# Substitutions in an antibody Fv modelled against ZapA

The target was cell division protein ZapA from Thermotoga.

Target sequence: MKKKISVRLGKKVYNLVTDEDLEIVNQTIEKIEKDFKRYEEFIDEVGIDNILFVMLANTVLENVKMSERIRNLKKKLSQALREGDQEP

Starting Fv, with each chain numbered sequentially: VH: QVQLQQSGAELVRPGTSVKISCKASGYTFTSHLMGWVKQRPGHGLEWIGDIDPKSGLANYNEKFKGKATLTADTSSSTAYMQLSSLTSEDSAVYFCATGIGKGAYWGQGTTLTVSS VL: DIQMTQSSSSFSVSLGDRTTITCKASEDVVNIIAWFQQKPGNAPRLLISGGSSRATGVPSRFSGSGSGKDYTLSITSLQTEDVATYYCQQAVQFPLTFGGGTKLEIK

Predicted structure:
């Protein structure tokens, strides 16, 4: 079921539609609002478009780092299981 | 009049935990991040993390994950930082700070001494 | 992590003179930077945000400039109350990082 989401960032309201679970959606909005508060003081000098890009870049970097961490944990687990299976 | 009032100096033993408070007044507590900064001689200023009191969500410097836990109580307009598993490296002055418009407001600092 | 480097750890300057304090970032910080003043025993005080925007109540003798990786804080007509340590800070990328500080002294 599709849901309307409104997010206020500074003076602008952004609207989205999603069929994701409401709890996931609310957590996403809360994170976006929190991250934006860090940059609000810079809007006048830097511009909202650059602020949104900085937020995007930081979020993508966090995601890439988390994905790499998960991949490394999977490798370590798989290696430990193979070594255990091959023990006499 | 914006004011951040921190709890008093702490003298604690290694391996214990401490909780530093930062009481805010003169602004809408839930509208602004509360940041935390560590200062030691020879190490300058280090950003620990910040918390959004509205959501309770925090960002941490990776260096302080597992060391610091940030919380906020909106009913008392108070932010907290708990430091765990204390060592002599945690001896420092700790500040809370918030930005409001074109202003920044800092607490007076809380001196933590971890003594064996 | 973005490293913020303040090349001078201290300056001795005469009253009424002009001085500049420099800060170099290891990456482009897109003017998402701040300058703080700190006197012994006190919390830091915001002087400049966004590279050049003076904070509320900060005298006009303080100004900031720069772009990309290179930023400066200028103090004209130095006063006795300007004796302090000055820090730059970037806020473009986590973790937020500070420069090592520049102590300003009267000669």
């Amino acid at each position: 079921m599709k849901k309307k989401i409104s997010v206020r960032l500074g003076k602008k309201v952004y609207n989205l539609v999603t069929d994701e679970d409401l709890e996931i959606v609310n957590q996403t909005i809360e994170k976006i609002e929190k991250d934006f508060k860090r940059y609000e003081e810079f809007i006048d000098e830097v511009g909202i478009d650059n602020i949104l890009f900085v937020m995007l870049a930081n979020t993508v970097l966090e995601n890439v780092k988390m994905s790499e961490r998960i991949r490394n944990l999977k490798k370590k687990l798989s290696q430990a299981l193979r070594e255990g299976d091959q023990e006499p | 009049q914006v004011q951040l009032q921190q709890s008093g100096a702490e003298l604690v033993r290694p391996g214990t935990s401490v909780k530093i408070s930062c009481k805010a007044s003169g602004y809408t507590f839930t509208s602004h991040l509360m940041g935390w900064v560590k200062q030691r001689p020879g190490h300058g200023l280090e950003w620990i993390g910040d918390i959004d009191p509205k959501s309770g969500l925090a960002n941490y410097n990776e260096k302080f994950k597992g060391k610091a836990t940030l919380t906020a109580d909106t009913s008392s307009s108070t932010a907290y930082m708990q430091l765990s598993s204390l060592t002599s490296e945690d001896s420092a002055v700790y500040f809370c700070a918030t930005g409001i418009g074109k202003g920044a407001y800092w607490g007076q600092g809380t001196t933590l001494t971890v003594s064996s | 992590d973005i490293q913020m480097t303040q090349s001078s750890s201290s300056f001795s300057v005469s009253l009424g003179d002009r001085t500049t304090i420099t800060c170099k970032a290891s990456e482009d910080v897109v003017n998402i930077i701040a300058w703080f003043q700190q006197k012994p025993g006190n919390a830091p005080r915001l002087l400049i945000s966004g590279g050049s925007s003076r904070a509320t109540g900060v005298p006009s003798r303080f100004s900031g400039s720069g772009s990309g990786k290179d930023y400066t804080l200028s103090i004209t007509s130095l006063q006795t109350e300007d004796v302090a340590t000055y820090y730059c800070q970037q806020a473009v990328q986590f973790p937020l990082t500070f420069g090592g500080g520049t102590k300003l002294e009267i000669k």

All structures and outcomes here came from computational prediction, and none was measured in an experiment.

## The heavy-chain loops and neighbouring light-chain sites

The first mutant, with alanine in place of heavy Asn59, was a poorer predicted binder than the starting design. The asparagine, in CDR-H2, had formed a hydrogen bond with target Lys34, and the mutant could not be placed reliably on ZapA. A methyl side chain cannot accept that bond, which suggested that the position needed a polar group.

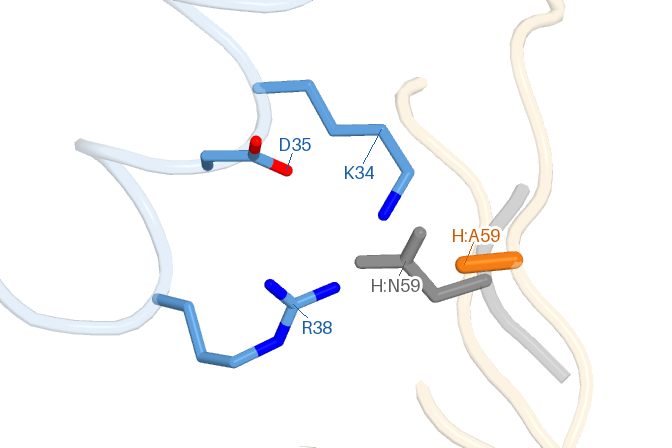
Alanine in place of heavy Asn59 near target Lys34, Asp35 and Arg38, with the old side chain gray, the new one orange and target residues blue. Dashes in these pictures mark polar contacts in a single prediction; the text goes by what most predictions agree on, which may be fewer bonds.

Tryptophan in place of heavy Leu57, together with threonine in place of light Ser52, scored far below the start. Leu57 had rested against target Glu30, Lys31 and Lys34, while Ser52 in CDR-L2 had hydrogen-bonded to target Glu45. No dependable binding arrangement emerged. The bulky indole or the added methyl group might have disturbed these contacts, but their effects could not be separated.

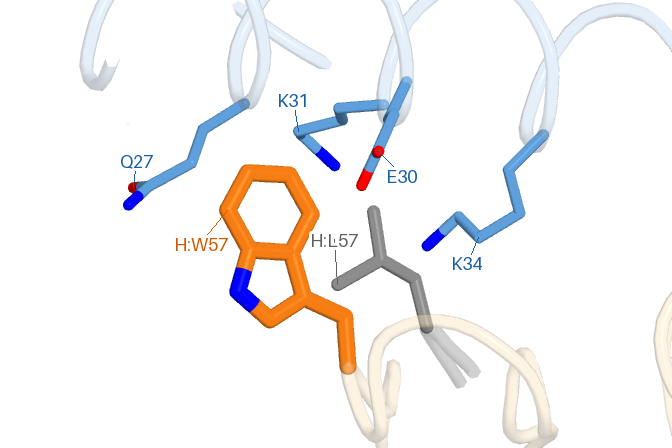
Tryptophan in place of heavy Leu57, with target Gln27, Glu30, Lys31 and Lys34.

Glutamate in place of light Val30 and aspartate in place of light Val92 were jointly predicted to be very harmful. Val30 in CDR-L1 had only grazed target Val46, whereas Val92 in CDR-L3 had packed against target Val54 and made a backbone hydrogen bond with Asn58. The mutant's position was uncertain, plausibly because carboxylates are costly to strip of water beside nonpolar residues.

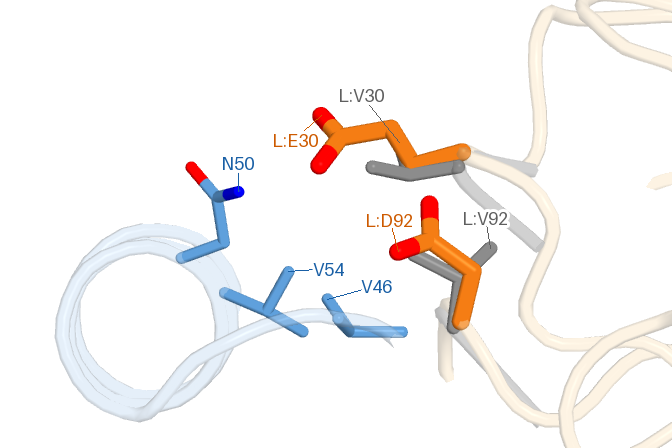
Glutamate in place of light Val30 and aspartate in place of light Val92, laid onto the earlier pose near target Val46, Asn50 and Val54.

Valine in place of heavy Ile100 was predicted to be harmless, though it brought no gain. Neither side chain at this CDR-H3 position kept a consistent contact with ZapA, so removing one carbon probably mattered little. The starting sequence remained the working design.

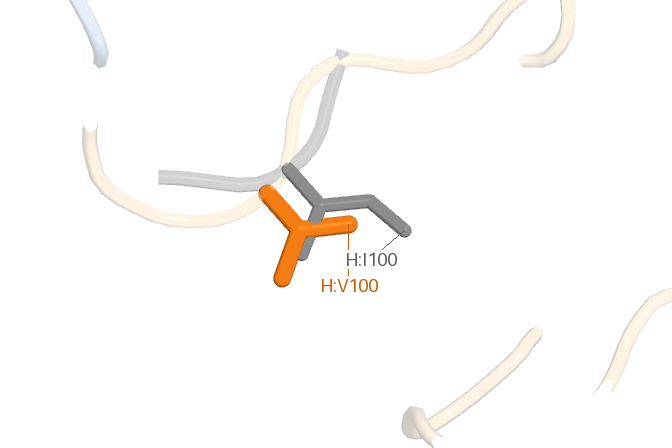
Valine in place of heavy Ile100, with no target residue close enough to be drawn.

With alanine in place of heavy Leu57, the Fv was a much poorer predicted binder. Leucine's packing against target Glu30, Lys31 and Lys34 gave way to a complex that could not be modelled with confidence. Although those residues are charged, their side chains have hydrocarbon stems that a leucine can cover. Alanine was presumably too short to do so.

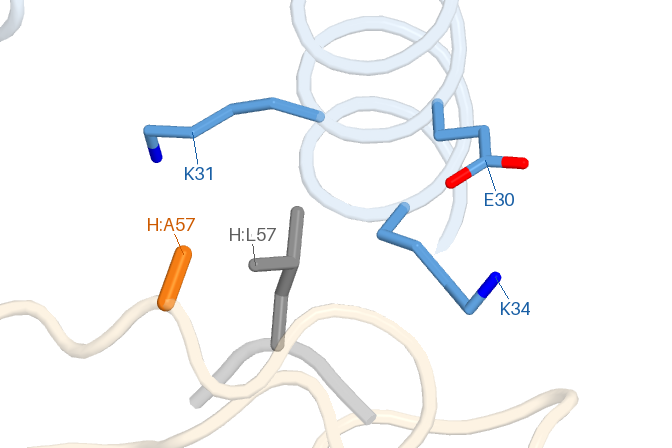
Alanine in place of heavy Leu57, with target Glu30, Lys31 and Lys34.

## The light chain around target Phe42 and Glu45

A mutant carrying glutamate in place of light Gly50 and arginine in place of light Ser52 scored far below the working design. Gly50 had lightly brushed target Phe42 and Glu45, and Ser52 had bonded to Glu45. The mutant had no well-defined placement. Arginine could in principle pair with Glu45, but the new glutamate might have repelled it, and both side chains needed more room.

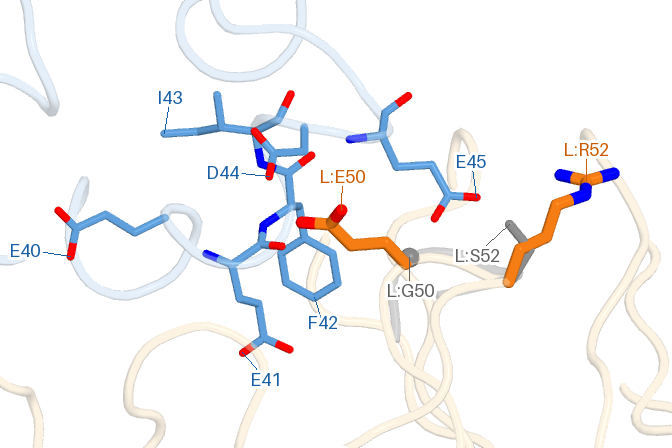
Glutamate in place of light Gly50 and arginine in place of light Ser52, laid onto the earlier pose beside target Glu40 to Glu45.

Tyrosine in place of light Ile33, combined with tryptophan in place of light Gly50, was predicted to be strongly harmful. Both original residues had made only glancing contact with target Phe42, and the mutant did not settle convincingly on ZapA. Sparse contact need not mean free space: two large rings may have crowded the interface or the antibody's own loops.

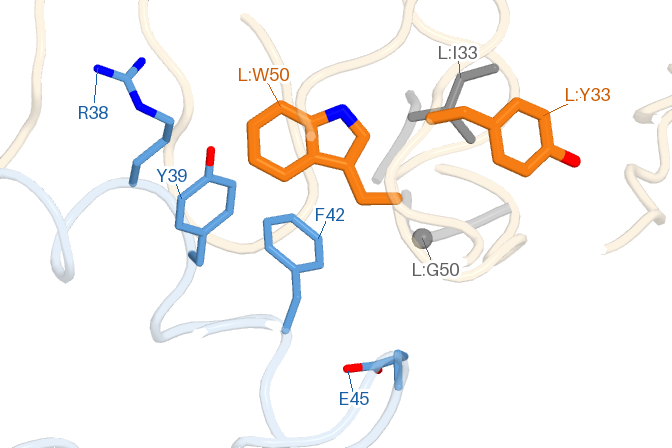
Tyrosine in place of light Ile33 and tryptophan in place of light Gly50, with target Arg38, Tyr39, Phe42 and Glu45.

Glutamine in place of light Ala91 and histidine in place of light Val92 together gave a far poorer predicted binder. These CDR-L3 residues had packed against target Phe42 and Val54, respectively, and the mutant's contacts could not be established. Larger, more polar side chains probably suited this hydrophobic surface badly, though either substitution could have been responsible.

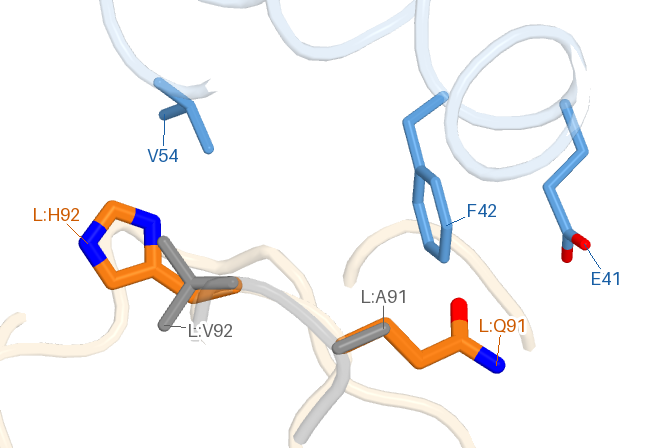
Glutamine in place of light Ala91 and histidine in place of light Val92, laid onto the earlier pose near target Glu41, Phe42 and Val54.

The mutant with isoleucine in place of both heavy Ser55 and light Val92 scored far below the working design. Ser55 had lain against target Glu30, and Val92 against target Val54. No trustworthy complex was obtained. Isoleucine put a nonpolar group beside an acid at one site and added bulk at the other, and either might have been unfavorable.

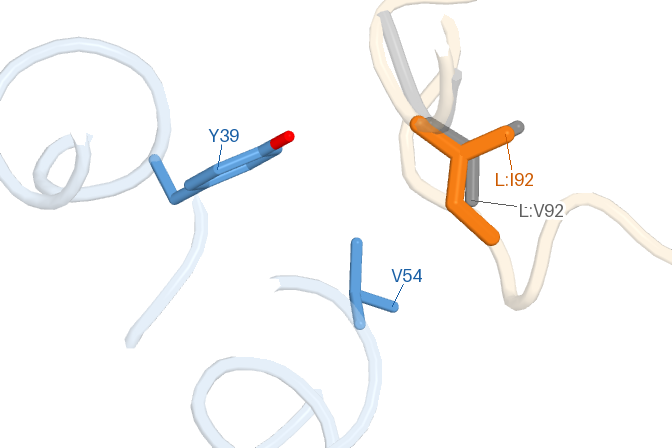
Isoleucine in place of light Val92, with target Tyr39 and Val54.

## Target Lys37 and the patch around target Val54

Asparagine in place of heavy Asp52 was predicted to be very harmful. The aspartate, in CDR-H2, had packed against target Lys34 and Lys37 and formed a salt bridge with Lys37, whereas the mutant's orientation was unresolved. Because asparagine is nearly the same size but neutral, the result pointed to the negative charge as the important feature.

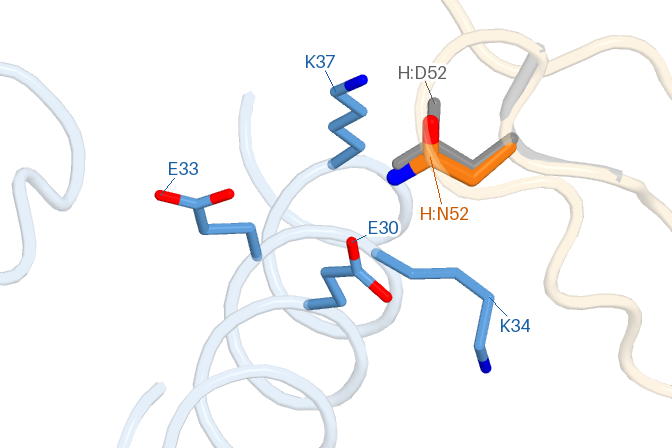
Asparagine in place of heavy Asp52, laid onto the earlier pose near target Glu30, Glu33, Lys34 and Lys37.

Methionine in place of light Val30, with glycine in place of light Gln93, produced a better predicted binder. Where valine had merely grazed target Val46, methionine packed against Asn50 and Val54, although light Ile32 lost its own contact with Val54. Position 93 remained marginal, brushing target Arg38 and Asn58 instead of Asn58 and Leu61. Methionine's flexible reach offered a plausible explanation, but glycine could also have helped by relaxing CDR-L3. This mutant became the working design.

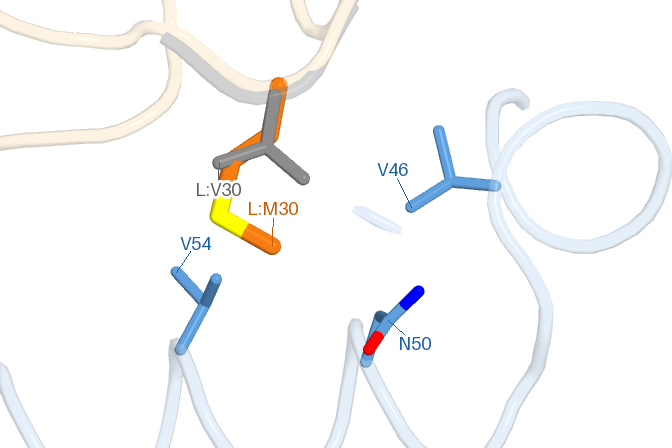
Methionine in place of light Val30, with target Val46, Asn50 and Val54.

Phenylalanine in place of light Met30 and asparagine in place of light Gly51 scored below the new working design. The ring only skimmed target Val46, giving up methionine's packing against Asn50 and Val54. Asn51 made a backbone hydrogen bond with target Glu45, which glycine had scarcely reached. The lost packing may have outweighed that bond, although replacing glycine could also have strained CDR-L2.

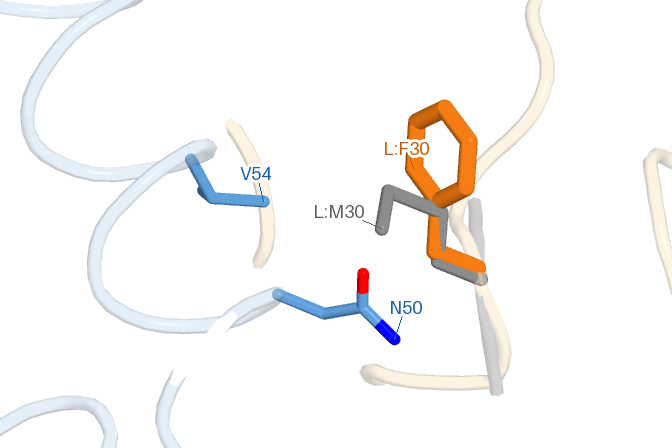
Phenylalanine in place of light Met30, with target Asn50 and Val54.

Alanine in place of light Val92 scored level with the working design and was not carried forward. It kept the backbone hydrogen bond to target Asn58 but lost another to Tyr39, along with the packing against Val54. Light Ile32 regained contact with Val54, perhaps compensating. Position 92 thus tolerated a smaller residue, while its earlier, more polar or larger replacements had been tested only in pairs.

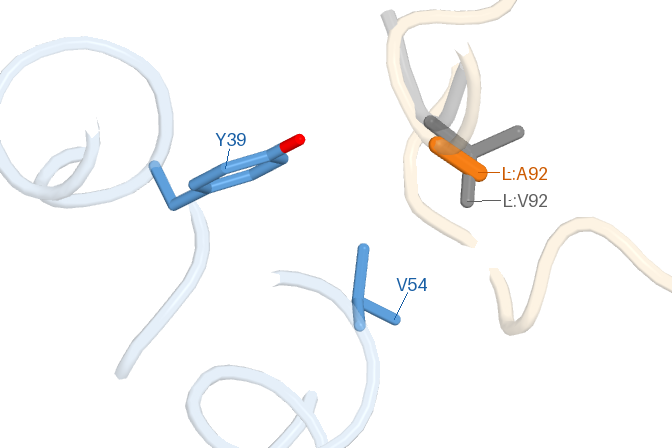
Alanine in place of light Val92, with target Tyr39 and Val54.

Glutamine in place of heavy Asp52, alongside histidine in place of light Gly51, made a much poorer predicted binder. Asp52 had supplied the salt bridge to target Lys37, and Gly51 had sat at the fringe of target Glu45. The mutant could not be positioned with any certainty. As with asparagine, losing the charge was a likely cause, though the histidine may have contributed.

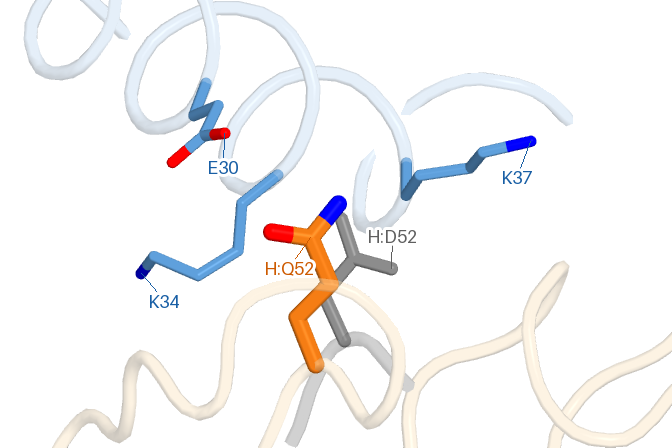
Glutamine in place of heavy Asp52, with target Glu30, Lys34 and Lys37.

Leucine in place of light Ile32 was predicted to be harmful. Isoleucine, in CDR-L1, had packed against target Tyr39 and Phe42. Leucine kept both contacts and added Val46 and Val54, while light Ser53 gained a backbone hydrogen bond to target Glu45. The contacts did not explain the decline, and touching more of the target was evidently no guarantee of a better prediction.

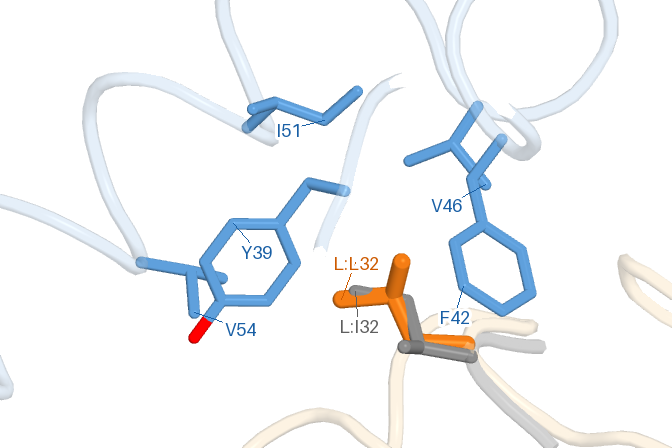
Leucine in place of light Ile32, with target Tyr39, Phe42, Val46, Ile51 and Val54.

## The surface around target Lys34 and Arg38

With leucine in place of light Phe94, the mutant scored above the working design and replaced it. Both side chains at this CDR-L3 position packed against target Arg38. Light Leu96 lost its contact with that arginine, but heavy Asn59 gained a hydrogen bond to it, and light Ser53 gained a backbone bond to target Glu45. The smaller leucine may have let Arg38 settle nearer its heavy-chain partners.

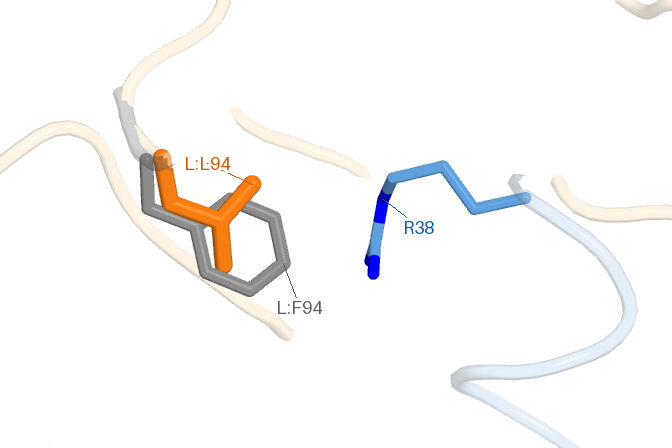
Leucine in place of light Phe94, with target Arg38.

Tyrosine in place of heavy Leu33 was predicted to be neutral and was not retained. Leucine, in CDR-H1, had packed against target Lys37 and Arg38, whereas tyrosine packed against Lys34 and Arg38 and hydrogen-bonded to Asp35. Heavy Asp52's salt bridge and heavy Thr30's backbone bond both moved from Lys37 to Lys34, and heavy Ser31 gained a backbone bond to Lys37. The gains and losses apparently balanced.

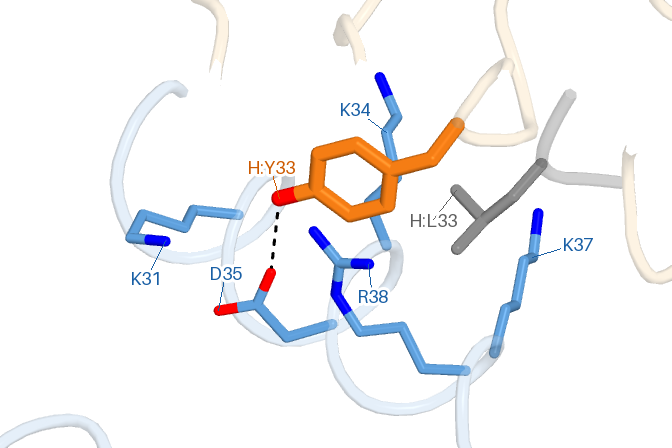
Tyrosine in place of heavy Leu33, with target Lys31, Lys34, Asp35, Lys37 and Arg38.

Threonine in place of heavy Ala58 and aspartate in place of heavy Asn59 were together predicted to be helpful, and both were kept. Position 58 remained at the margin of target Lys34. At position 59, hydrogen bonds to target Lys34 and Arg38 became salt bridges, and heavy Asp50 gained a salt bridge with Lys34. Stronger charge pairing probably outweighed repulsion from nearby target Asp35. This reading agreed with the earlier alanine result, although aspartate was never tested without the threonine.

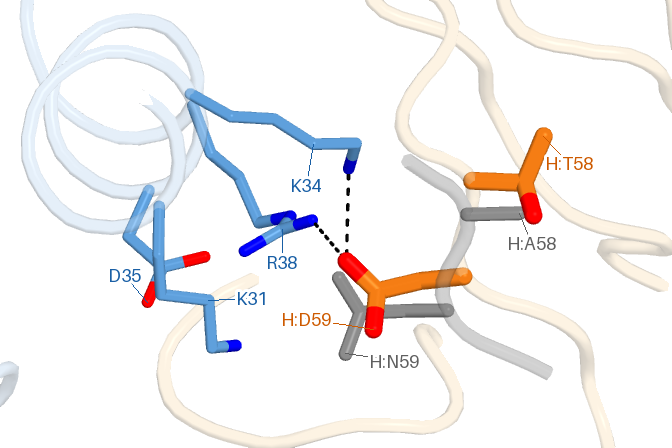
Threonine in place of heavy Ala58 and aspartate in place of heavy Asn59, with target Lys31, Lys34, Asp35 and Arg38.

## The whole interface

That double mutant was the best design overall, a far better predicted binder than the start, with a confidently modelled interface. It carried heavy Thr58 and Asp59, and light Met30, Gly93 and Leu94.

Final Fv: VH: QVQLQQSGAELVRPGTSVKISCKASGYTFTSHLMGWVKQRPGHGLEWIGDIDPKSGLTDYNEKFKGKATLTADTSSSTAYMQLSSLTSEDSAVYFCATGIGKGAYWGQGTTLTVSS VL: DIQMTQSSSSFSVSLGDRTTITCKASEDVMNIIAWFQQKPGNAPRLLISGGSSRATGVPSRFSGSGSGKDYTLSITSLQTEDVATYYCQQAVGLPLTFGGGTKLEIK

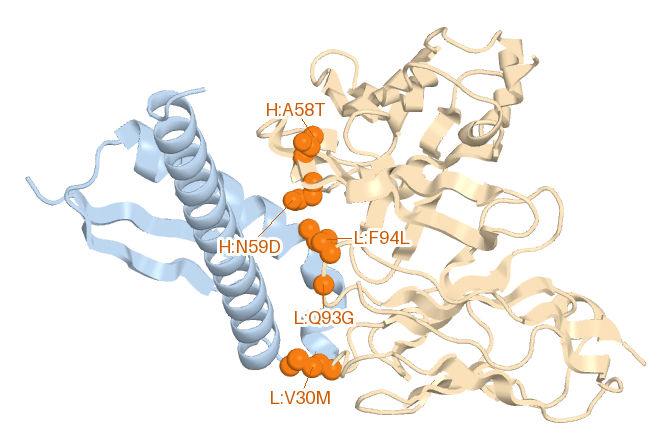
The final complex, with ZapA pale blue, the Fv pale orange and side chains that differ from the start as orange spheres.

On the heavy chain, the predictions favored acidic side chains facing target Lys34, Lys37 and Arg38, supplied by Asp50, Asp52 and Asp59, with Lys54 pairing with target Glu33. They also favored medium-sized aliphatic residues against the stems of the target's charged side chains, notably heavy Leu57 and light Leu94. Heavy position 33 accepted either leucine or tyrosine.

On the light chain, the predictions favored nonpolar side chains over target Tyr39, Phe42, Val46, Ile51 and Val54: a flexible methionine at position 30, isoleucine rather than leucine at 32, and small residues at 91 and 92. Light Ser52 and Ser53 provided hydrogen bonds to target Glu45, and the backbone of light Val92 bonded to target Tyr39 and Asn58.

The clearest changes to avoid were neutralizing heavy Asp52 and trimming heavy Leu57 or position 59 to alanine. On the less certain evidence of paired substitutions, the predictions also disfavored acids beside the hydrophobic patch and larger residues in place of light Gly50, Gly51 and Ser52.